Editing a minibinder for a Gemmatimonadota acyl-CoA thioesterase

The target, an acyl-CoA thioesterase or possibly one domain of it: MRDDMSLASGAFEPTRLRVRYAETDQMGRAHHMHYLAWFELGRTDLLRAAGVAYSKIEQEGVKLPVSHVEIEYRGPVRYDELVDVYTRVSGVRSRTVTFTYLAVRAETGDELAAGSTRLVCTDDKGKPRRIPPHLIDVLESLKANAHAWPES

The starting binder, 92 residues long: MKYEKEYEFERDGVSLRVEVEFEEDPDGDGYTVKIRATVSSENPRILLAGMAVIEEIFERAASLGGFEDIEEAIRAALRQFERIVREIEEEQ

Predicted complex (target, then binder):
């Protein structure tokens, strides 16, 4: 399946989410959507597709808390719309990994939000530690093979 | 109709910084907001507390409707972070 959609495009499929009523204001809109949570889903989907379940990483005594967040809210969404979250690994260091994100309205491609997170690898008590070698290998591969970014 | 604000707690190598840029759409129907938050500390407990406070800021932003509400949430989070830092330092 070298010609399947994931390999042929060099792209990883975005995480697709539907805007729920509880996530919108009384006019059915959300400008400051829960993007930090959606970005987390994006990066866990990315890792899972690469063969590394985020929950299994934590079972090995490793945590990846976020030490830096940037979110630019570019436009509102409405109840029941579909949003695609594109996620890339943009940086890998011995104890940190940086992801970047782009959220778009699935129907139109309108850019809704962009962001980045830096995660620090820690033990269960929050002490920084080196990212395990097998995870480093996956992260470097994901960085090297980052999929095309939708452009507006 | 553009605001840029920075909120910071800094104490002996511990910091939590939040930057907000706000720009209102000229026609008044929308706006662009950028929020950037960073915690830095060599103390593991303070680092984790700051990360939790950062998550809280963005969760509160998702629940709030306007810039003024976000600013109040950020100031409250920084006061909360300061209290946590002082409590941890007193235990040591």
């Amino acid at each position: 399946m070298r010609d399947d959609m994931s390999l042929a495009s060099g792209a990883f499929e975005p995480t697709r989410l539907r805007v729920r009523y509880a996530e919108t204001d009384q006019m059915g809109r959300a400008h400051h959507m829960h993007y930090l949570a959606w970005f987390e889903l994006g990066r866990t989907d990315l890792l899972r597709a690469a063969g590394v379940a985020y929950s299994k990483i934590e079972q090995e005594g490793v945590k990846l808390p976020v030490s830096h967040v940037e979110i630019e809210y570019r436009g509102p969404v409405r109840y029941d719309e579909l949003v695609d979250v594109y996620t890339r690994v943009s940086g890998v260091r011995s104890r940190t990994v940086t992801f970047t994100y782009l959220a778009v309205r699935a129907e139109t491609g309108d850019e809704l939000a962009a962001g980045s997170t830096r995660l620090v690898c820690t033990d269960d008590k929050g002490k920084p530690r080196r990212i395990p070698p097998h995870l480093i290998d996956v992260l470097e591969s994901l960085k090297a093979n980052a999929h095309a970014w939708p452009e507006s | 109709m553009k605001y840029e604000k920075e909120y910071e707690f800094e104490r002996d190598g511990v910091s939590l910084r939040v930057e907000v840029e706000f720009e209102e759409d000229p026609d008044g129907d929308g706006y662009t907001v950028k929020i950037r938050a960073t915690v830095s500390s060599e103390n593991p407990r303070i680092l984790l507390a700051g990360m939790a406070v950062i998550e809280e800021i963005f969760e509160r932003a998702a629940s709030l409707g306007g810039f003024e509400d976000i600013e109040e949430a950020i100031r409250a989070a920084l006061r909360q972070f300061e209290r946590i830092v002082r409590e941890i330092e007193e235990e040591q």

The site centres on a target strand running from Ser67 to Tyr73, which pairs with the binder's third strand. Alongside it, the binder's first helix covers target Leu36 and loops containing His32, His34, Pro65 and Gly126. Every structure and outcome here is computed, and none comes from an experiment.

1. Binder Ser41 sits in a loop, with no lasting target contact. Does Ser41Pro strengthen or weaken the complex? Prediction: it weakens it greatly. Proline makes no lasting contact either, while binder Glu55 leaves target Leu36 and binder Phe58 gains target Met33. The rigid ring may distort the loop leading into the helix.

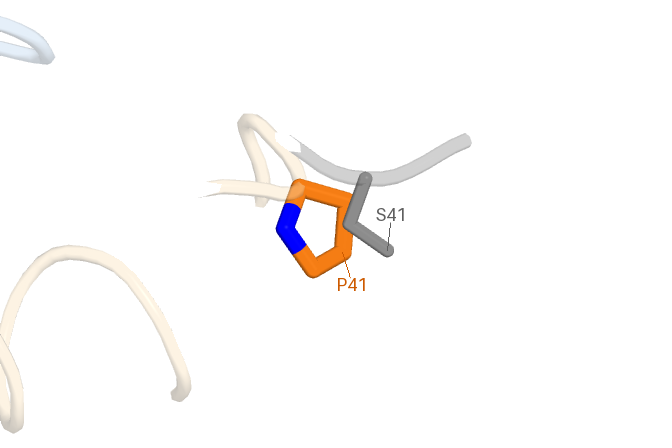
Ser41Pro, with no target residue near enough to draw; close-ups show the old side chain in gray, the new in orange and target residues in blue. These views use one predicted model apiece and draw its polar contacts as dashes; the text counts only contacts that most of the models share.

2. Binder Ile35, in the pairing strand, forms a backbone hydrogen bond with target Ile71 and rests against Tyr73. Is this binder improved by Ile35Leu? Prediction: it appears not; binding worsens sharply. The binder shifts, and leucine only grazes those residues. Isoleucine, branched next to the backbone, probably supports the strand better.

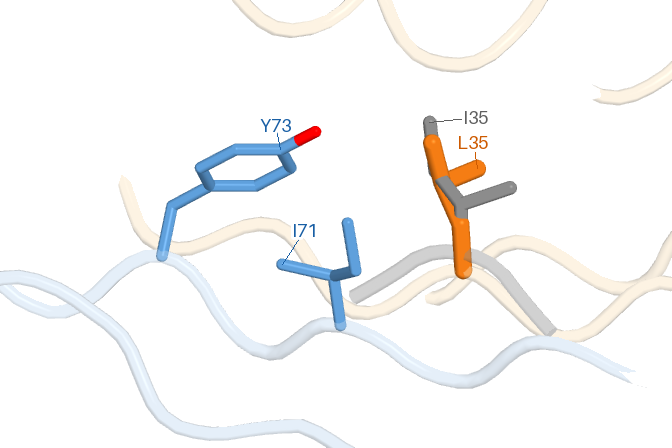
Ile35Leu with target Ile71 and Tyr73.

3. Binder Glu55, in the helix, lies against target Leu36. Is Glu55Leu likely to strengthen binding? Prediction: no, it probably weakens it greatly. Leucine hardly reaches Leu36, and binder Ile35 loses target Tyr73. A hydrophobic neighbour, it seems, does not guarantee that a hydrophobic replacement will fit.

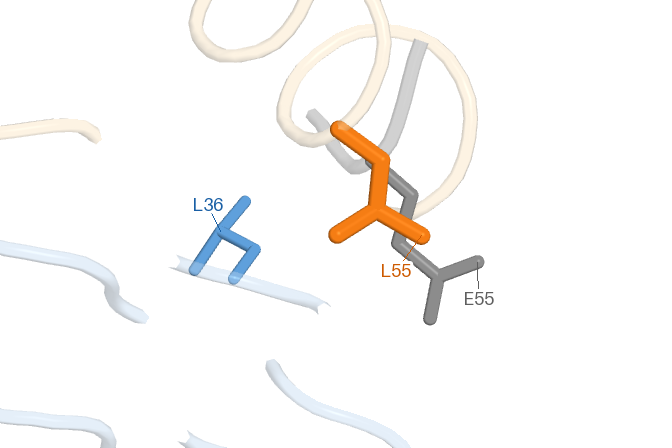
Glu55Leu with target Leu36.

4. Binder Phe58, in the helix, nestles among target Leu36, Val69 and Ile71. Does Phe58Trp strengthen the binder's hold? Prediction: no, binding gets much weaker. The binder docks differently, with tryptophan against target Tyr73 and Gly75. The larger ring probably cannot fit the original hydrophobic patch.

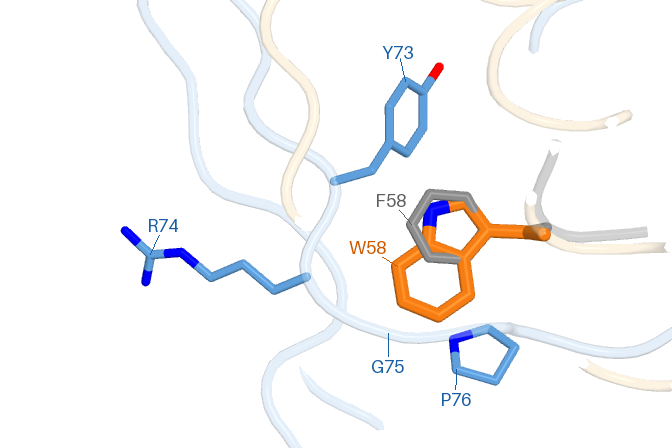
Phe58Trp with target Tyr73, Arg74, Gly75 and Pro76, the old binder overlaid on the new pose.

5. Binder Glu59, in the helix, hydrogen-bonds to target His34. Does Glu59Gln strengthen or weaken the complex? Prediction: it weakens it greatly. The bond disappears, and both glutamine and binder Ala62 lean on target Met33. Since the shapes are so similar, the histidine probably prefers a charged acceptor.

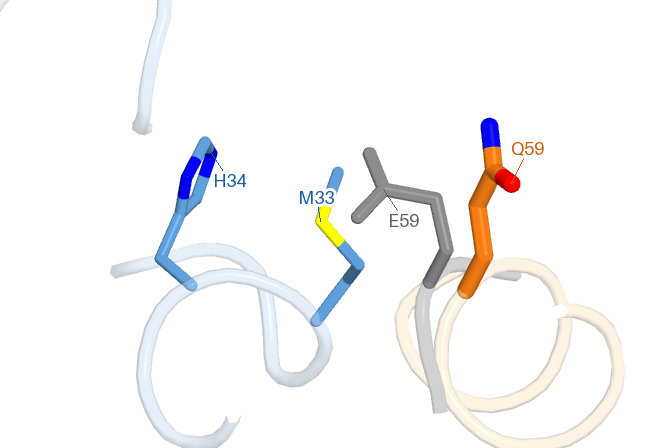
Glu59Gln with target Met33 and His34.

6. Binder Ala61, late in the helix, hydrogen-bonds through its backbone to target His32. Is this binder improved by Ala61Asp? Prediction: it appears not; binding worsens sharply. The binder sits in another position, with no persistent target contact from aspartate. A charged residue that forms helices poorly may unsettle this turn.

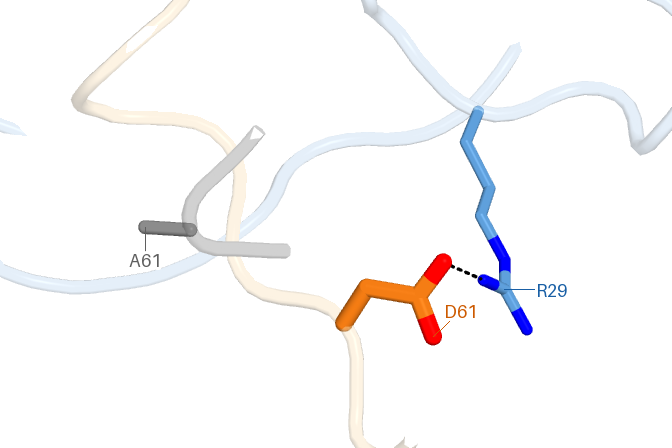
Ala61Asp with target Arg29, the old binder overlaid on the new pose.

7. Binder Ala62, also in the helix, touches target His34. Is Ala62Lys likely to strengthen binding? Prediction: no, it probably weakens it greatly. No reliable arrangement of the complex emerges, so new contacts are unknown. There may be too little room for a long, charged side chain.

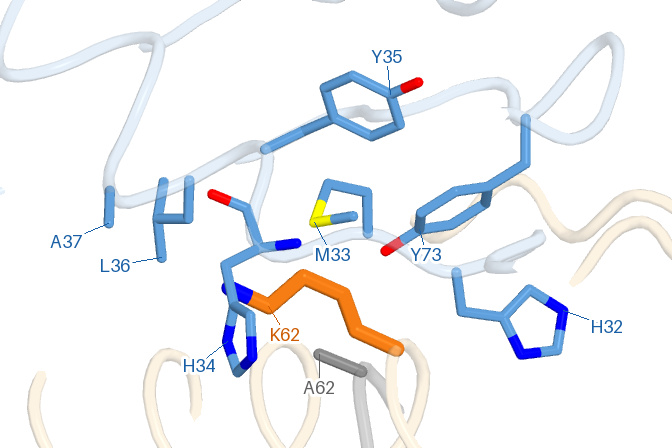
Ala62Lys overlaid on the earlier pose, with target His32 through Ala37 and Tyr73.

8. Binder Glu55 still lies against target Leu36. Does Glu55Arg strengthen the binder's hold? Prediction: no, binding gets weaker. Arginine keeps that contact and adds a salt bridge to target Glu40, so the contacts do not explain the loss.

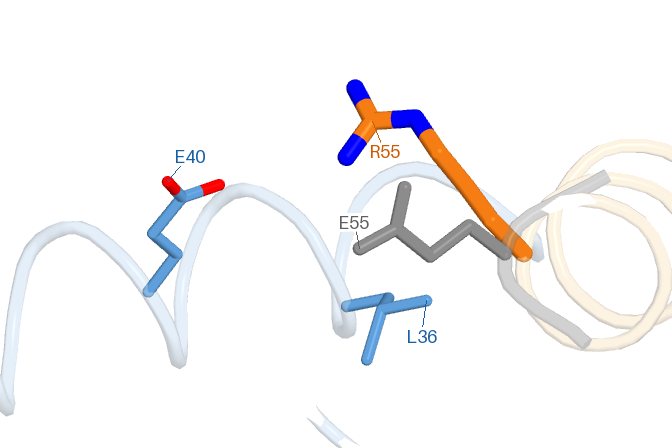
Glu55Arg with target Leu36 and Glu40.

9. Binder Met51, in the helix, presses against target Pro65 and Val66. Does Met51Ala strengthen or weaken the complex? Prediction: it strengthens it, and this candidate becomes the running best. Alanine only brushes those residues. Perhaps methionine crowds the loop, and a small, helix-friendly residue lets the surfaces settle.

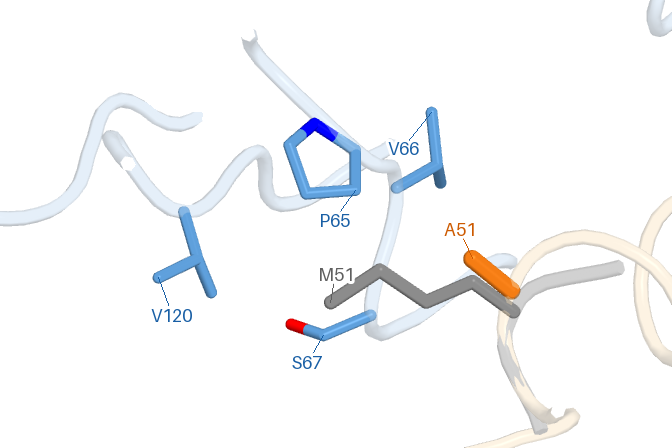
Met51Ala with target Pro65, Val66, Ser67 and Val120.

10. In the running best, now carrying Ala51, the helix residue Ile54 touches target Val69. Is this binder improved by Ile54Met? Prediction: it appears not; binding worsens. Methionine reaches target Val66 and Ser67 instead, and new contacts elsewhere with target His68 and His32 do not compensate. Compact isoleucine probably fits Val69 better.

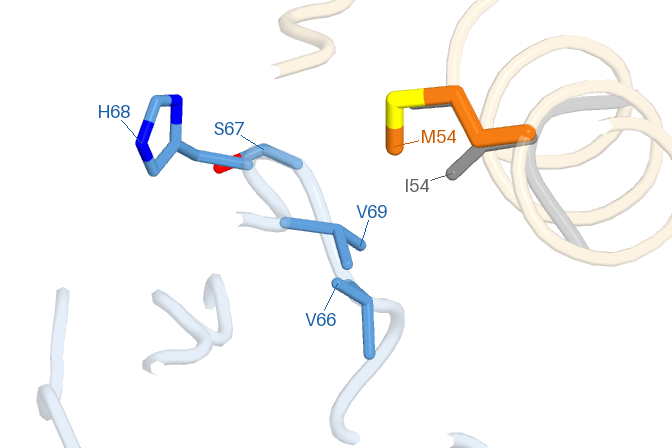
Ile54Met with target Val66, Ser67, His68 and Val69.

11. Binder Ile35 still pairs with target Ile71 and touches Tyr73. With Ala51 present, is Ile35Leu likely to strengthen binding? Prediction: no, it probably weakens it. The backbone bond survives this time, but the Tyr73 contact goes. Both candidates suggest that isoleucine's shape matters beyond its hydrophobicity.

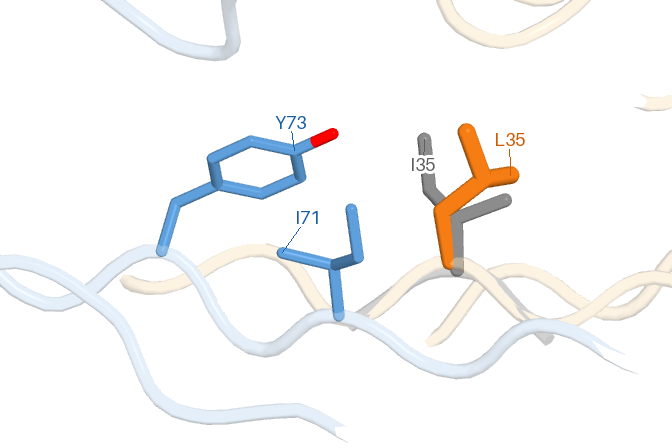
Ile35Leu in the Ala51 binder, with target Ile71 and Tyr73.

12. Binder Arg36, in the strand, lies across target His68 and Glu70 and forms a salt bridge with the latter. Does Arg36Ser strengthen the binder's hold? Prediction: no, binding stays roughly where it was, and arginine is retained. Serine merely touches Glu70. The bridge may be dispensable because binder Lys34 also pairs with that glutamate.

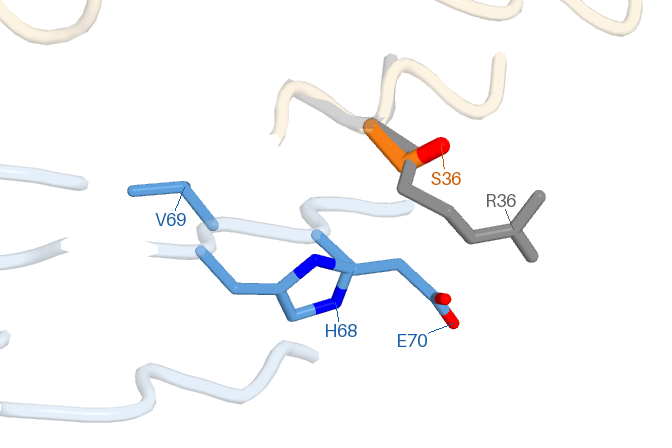
Arg36Ser with target His68, Val69 and Glu70.

13. Binder Val33, in the strand, meets target Tyr73 through both its side chain and a backbone hydrogen bond. Does Val33Gly strengthen or weaken the complex? Prediction: it does neither, so valine stays. Glycine keeps the bond, while binder Phe22 and Thr32 gain target His32 and Arg74, respectively. The backbone seems to matter most here, though those gains could mask a loss.

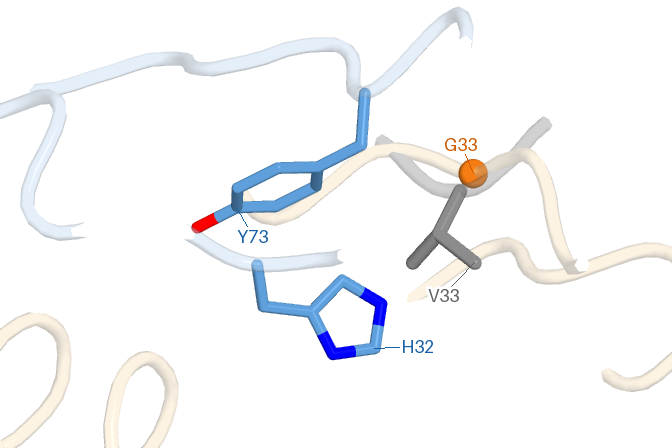
Val33Gly with target His32 and Tyr73.

14. Binder Glu55 also contacts target Leu36 in the running best. With Ala51 present, is this binder improved by Glu55Leu? Prediction: it appears not; binding worsens. Leucine now keeps the contact, and binder Ala62 gains target Met33. Glutamate outperforms both replacements tried, for reasons the contacts leave unclear.

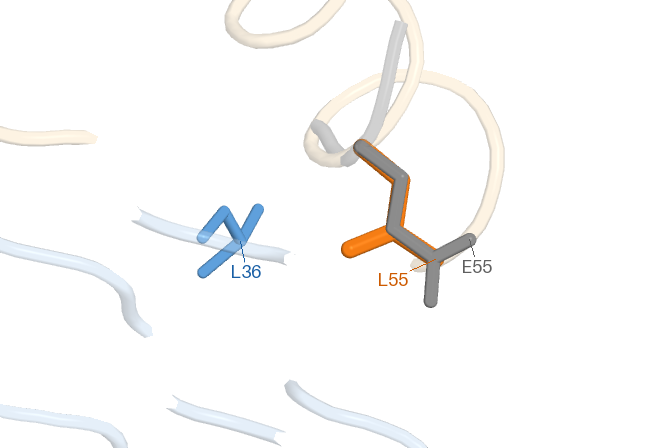
Glu55Leu in the Ala51 binder, with target Leu36.

15. Binder Thr32, early in the strand, only skims target Glu72 and Tyr73 in the running best. Is Thr32Val likely to strengthen binding? Prediction: yes, likely, and this candidate becomes the running best. Valine's backbone hydrogen-bonds to target His32, and binder Tyr31 gains a hydrogen bond to target His31, although binder Val33 loses side-chain contact with target Tyr73. Replacing a hydroxyl with a methyl probably acts indirectly, by repositioning this end of the strand.

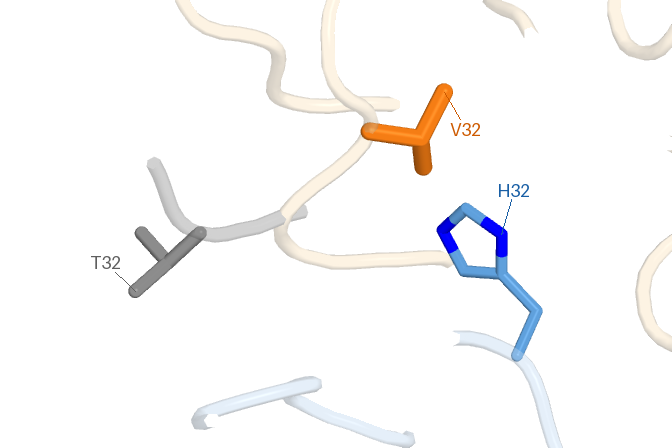
Thr32Val with target His32, the old binder overlaid on the new pose.

16. The running best now carries Ala51 and Val32. Its strand residue Lys34 lies against target Glu70 and Glu72, forming a salt bridge with Glu70. Does Lys34Asp strengthen the binder's hold? Prediction: no, binding gets much weaker. The complex has no dependable modelled arrangement. An acid facing these glutamates probably turns attraction into repulsion.

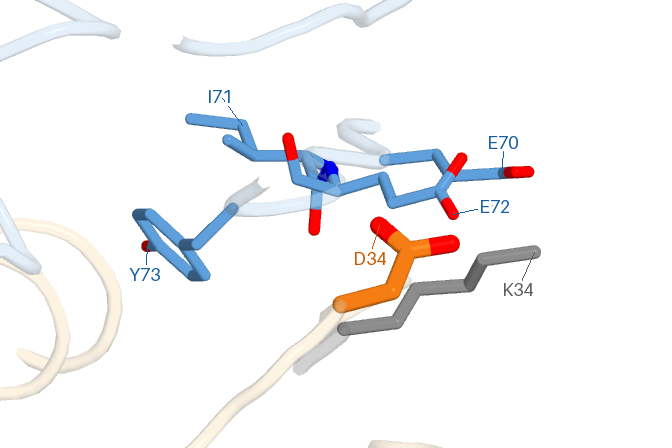
Lys34Asp overlaid on the earlier pose, with target Glu70, Ile71, Glu72 and Tyr73.

17. Binder Ala37, in the strand, forms a backbone hydrogen bond with target Val69. Does Ala37Leu strengthen or weaken the complex? Prediction: it weakens it greatly. The binder docks differently, and leucine's backbone pairs with target Ile71 instead. The added bulk may force the strands out of register.

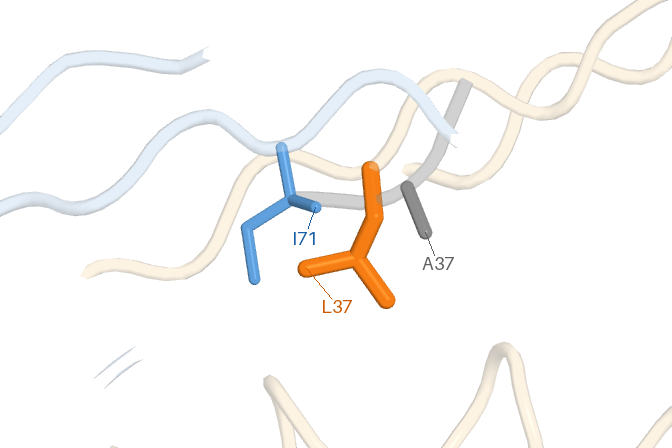
Ala37Leu with target Ile71, the old binder overlaid on the new pose.

The best design overall carries Met51Ala and Thr32Val. It is predicted to bind far better than the starting binder, and its interface is modelled with confidence: MKYEKEYEFERDGVSLRVEVEFEEDPDGDGYVVKIRATVSSENPRILLAGAAVIEEIFERAASLGGFEDIEEAIRAALRQFERIVREIEEEQ

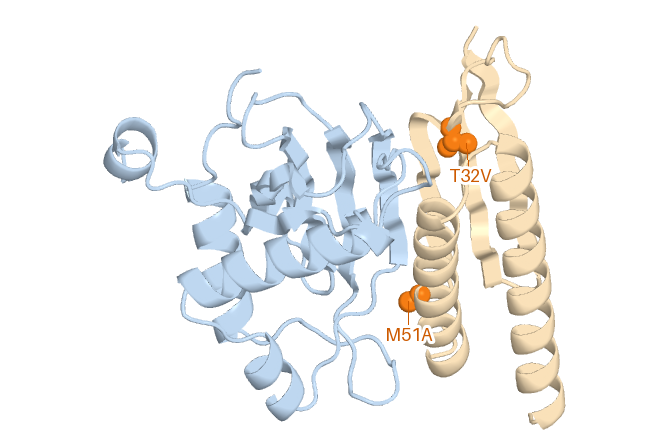
The whole final complex, with the target in pale blue, the binder in pale orange and the changed side chains as orange spheres.

What does this target want from a binder? The predictions favor a strand held in register, with binder positions 33, 35, 37 and 39 pairing through their backbones with target Tyr73, Ile71, Val69 and Ser67. Along that strand, they favor valine at 32, positively charged lysine at 34, branched isoleucine at 35 and small alanine at 37. Positions 33 and 36 each tolerate the smaller residue tried.

In the binder's helix, they favor Ile54 and Phe58 on the target's hydrophobic patch, glutamate at 55 and 59, and alanine at 51, 61 and 62. Binder Tyr31, Thr38, Pro44 and Leu48 also contact the target but remain untested.

The predictions argue against proline at binder position 41, an acid at 34 or 61, loss of the charge at 59, and extra bulk at 37, 58 or 62. They also caution against choosing an edit by its contacts alone: an added salt bridge at 55 accompanies weaker predicted binding, while reduced contact at 51 accompanies stronger predicted binding.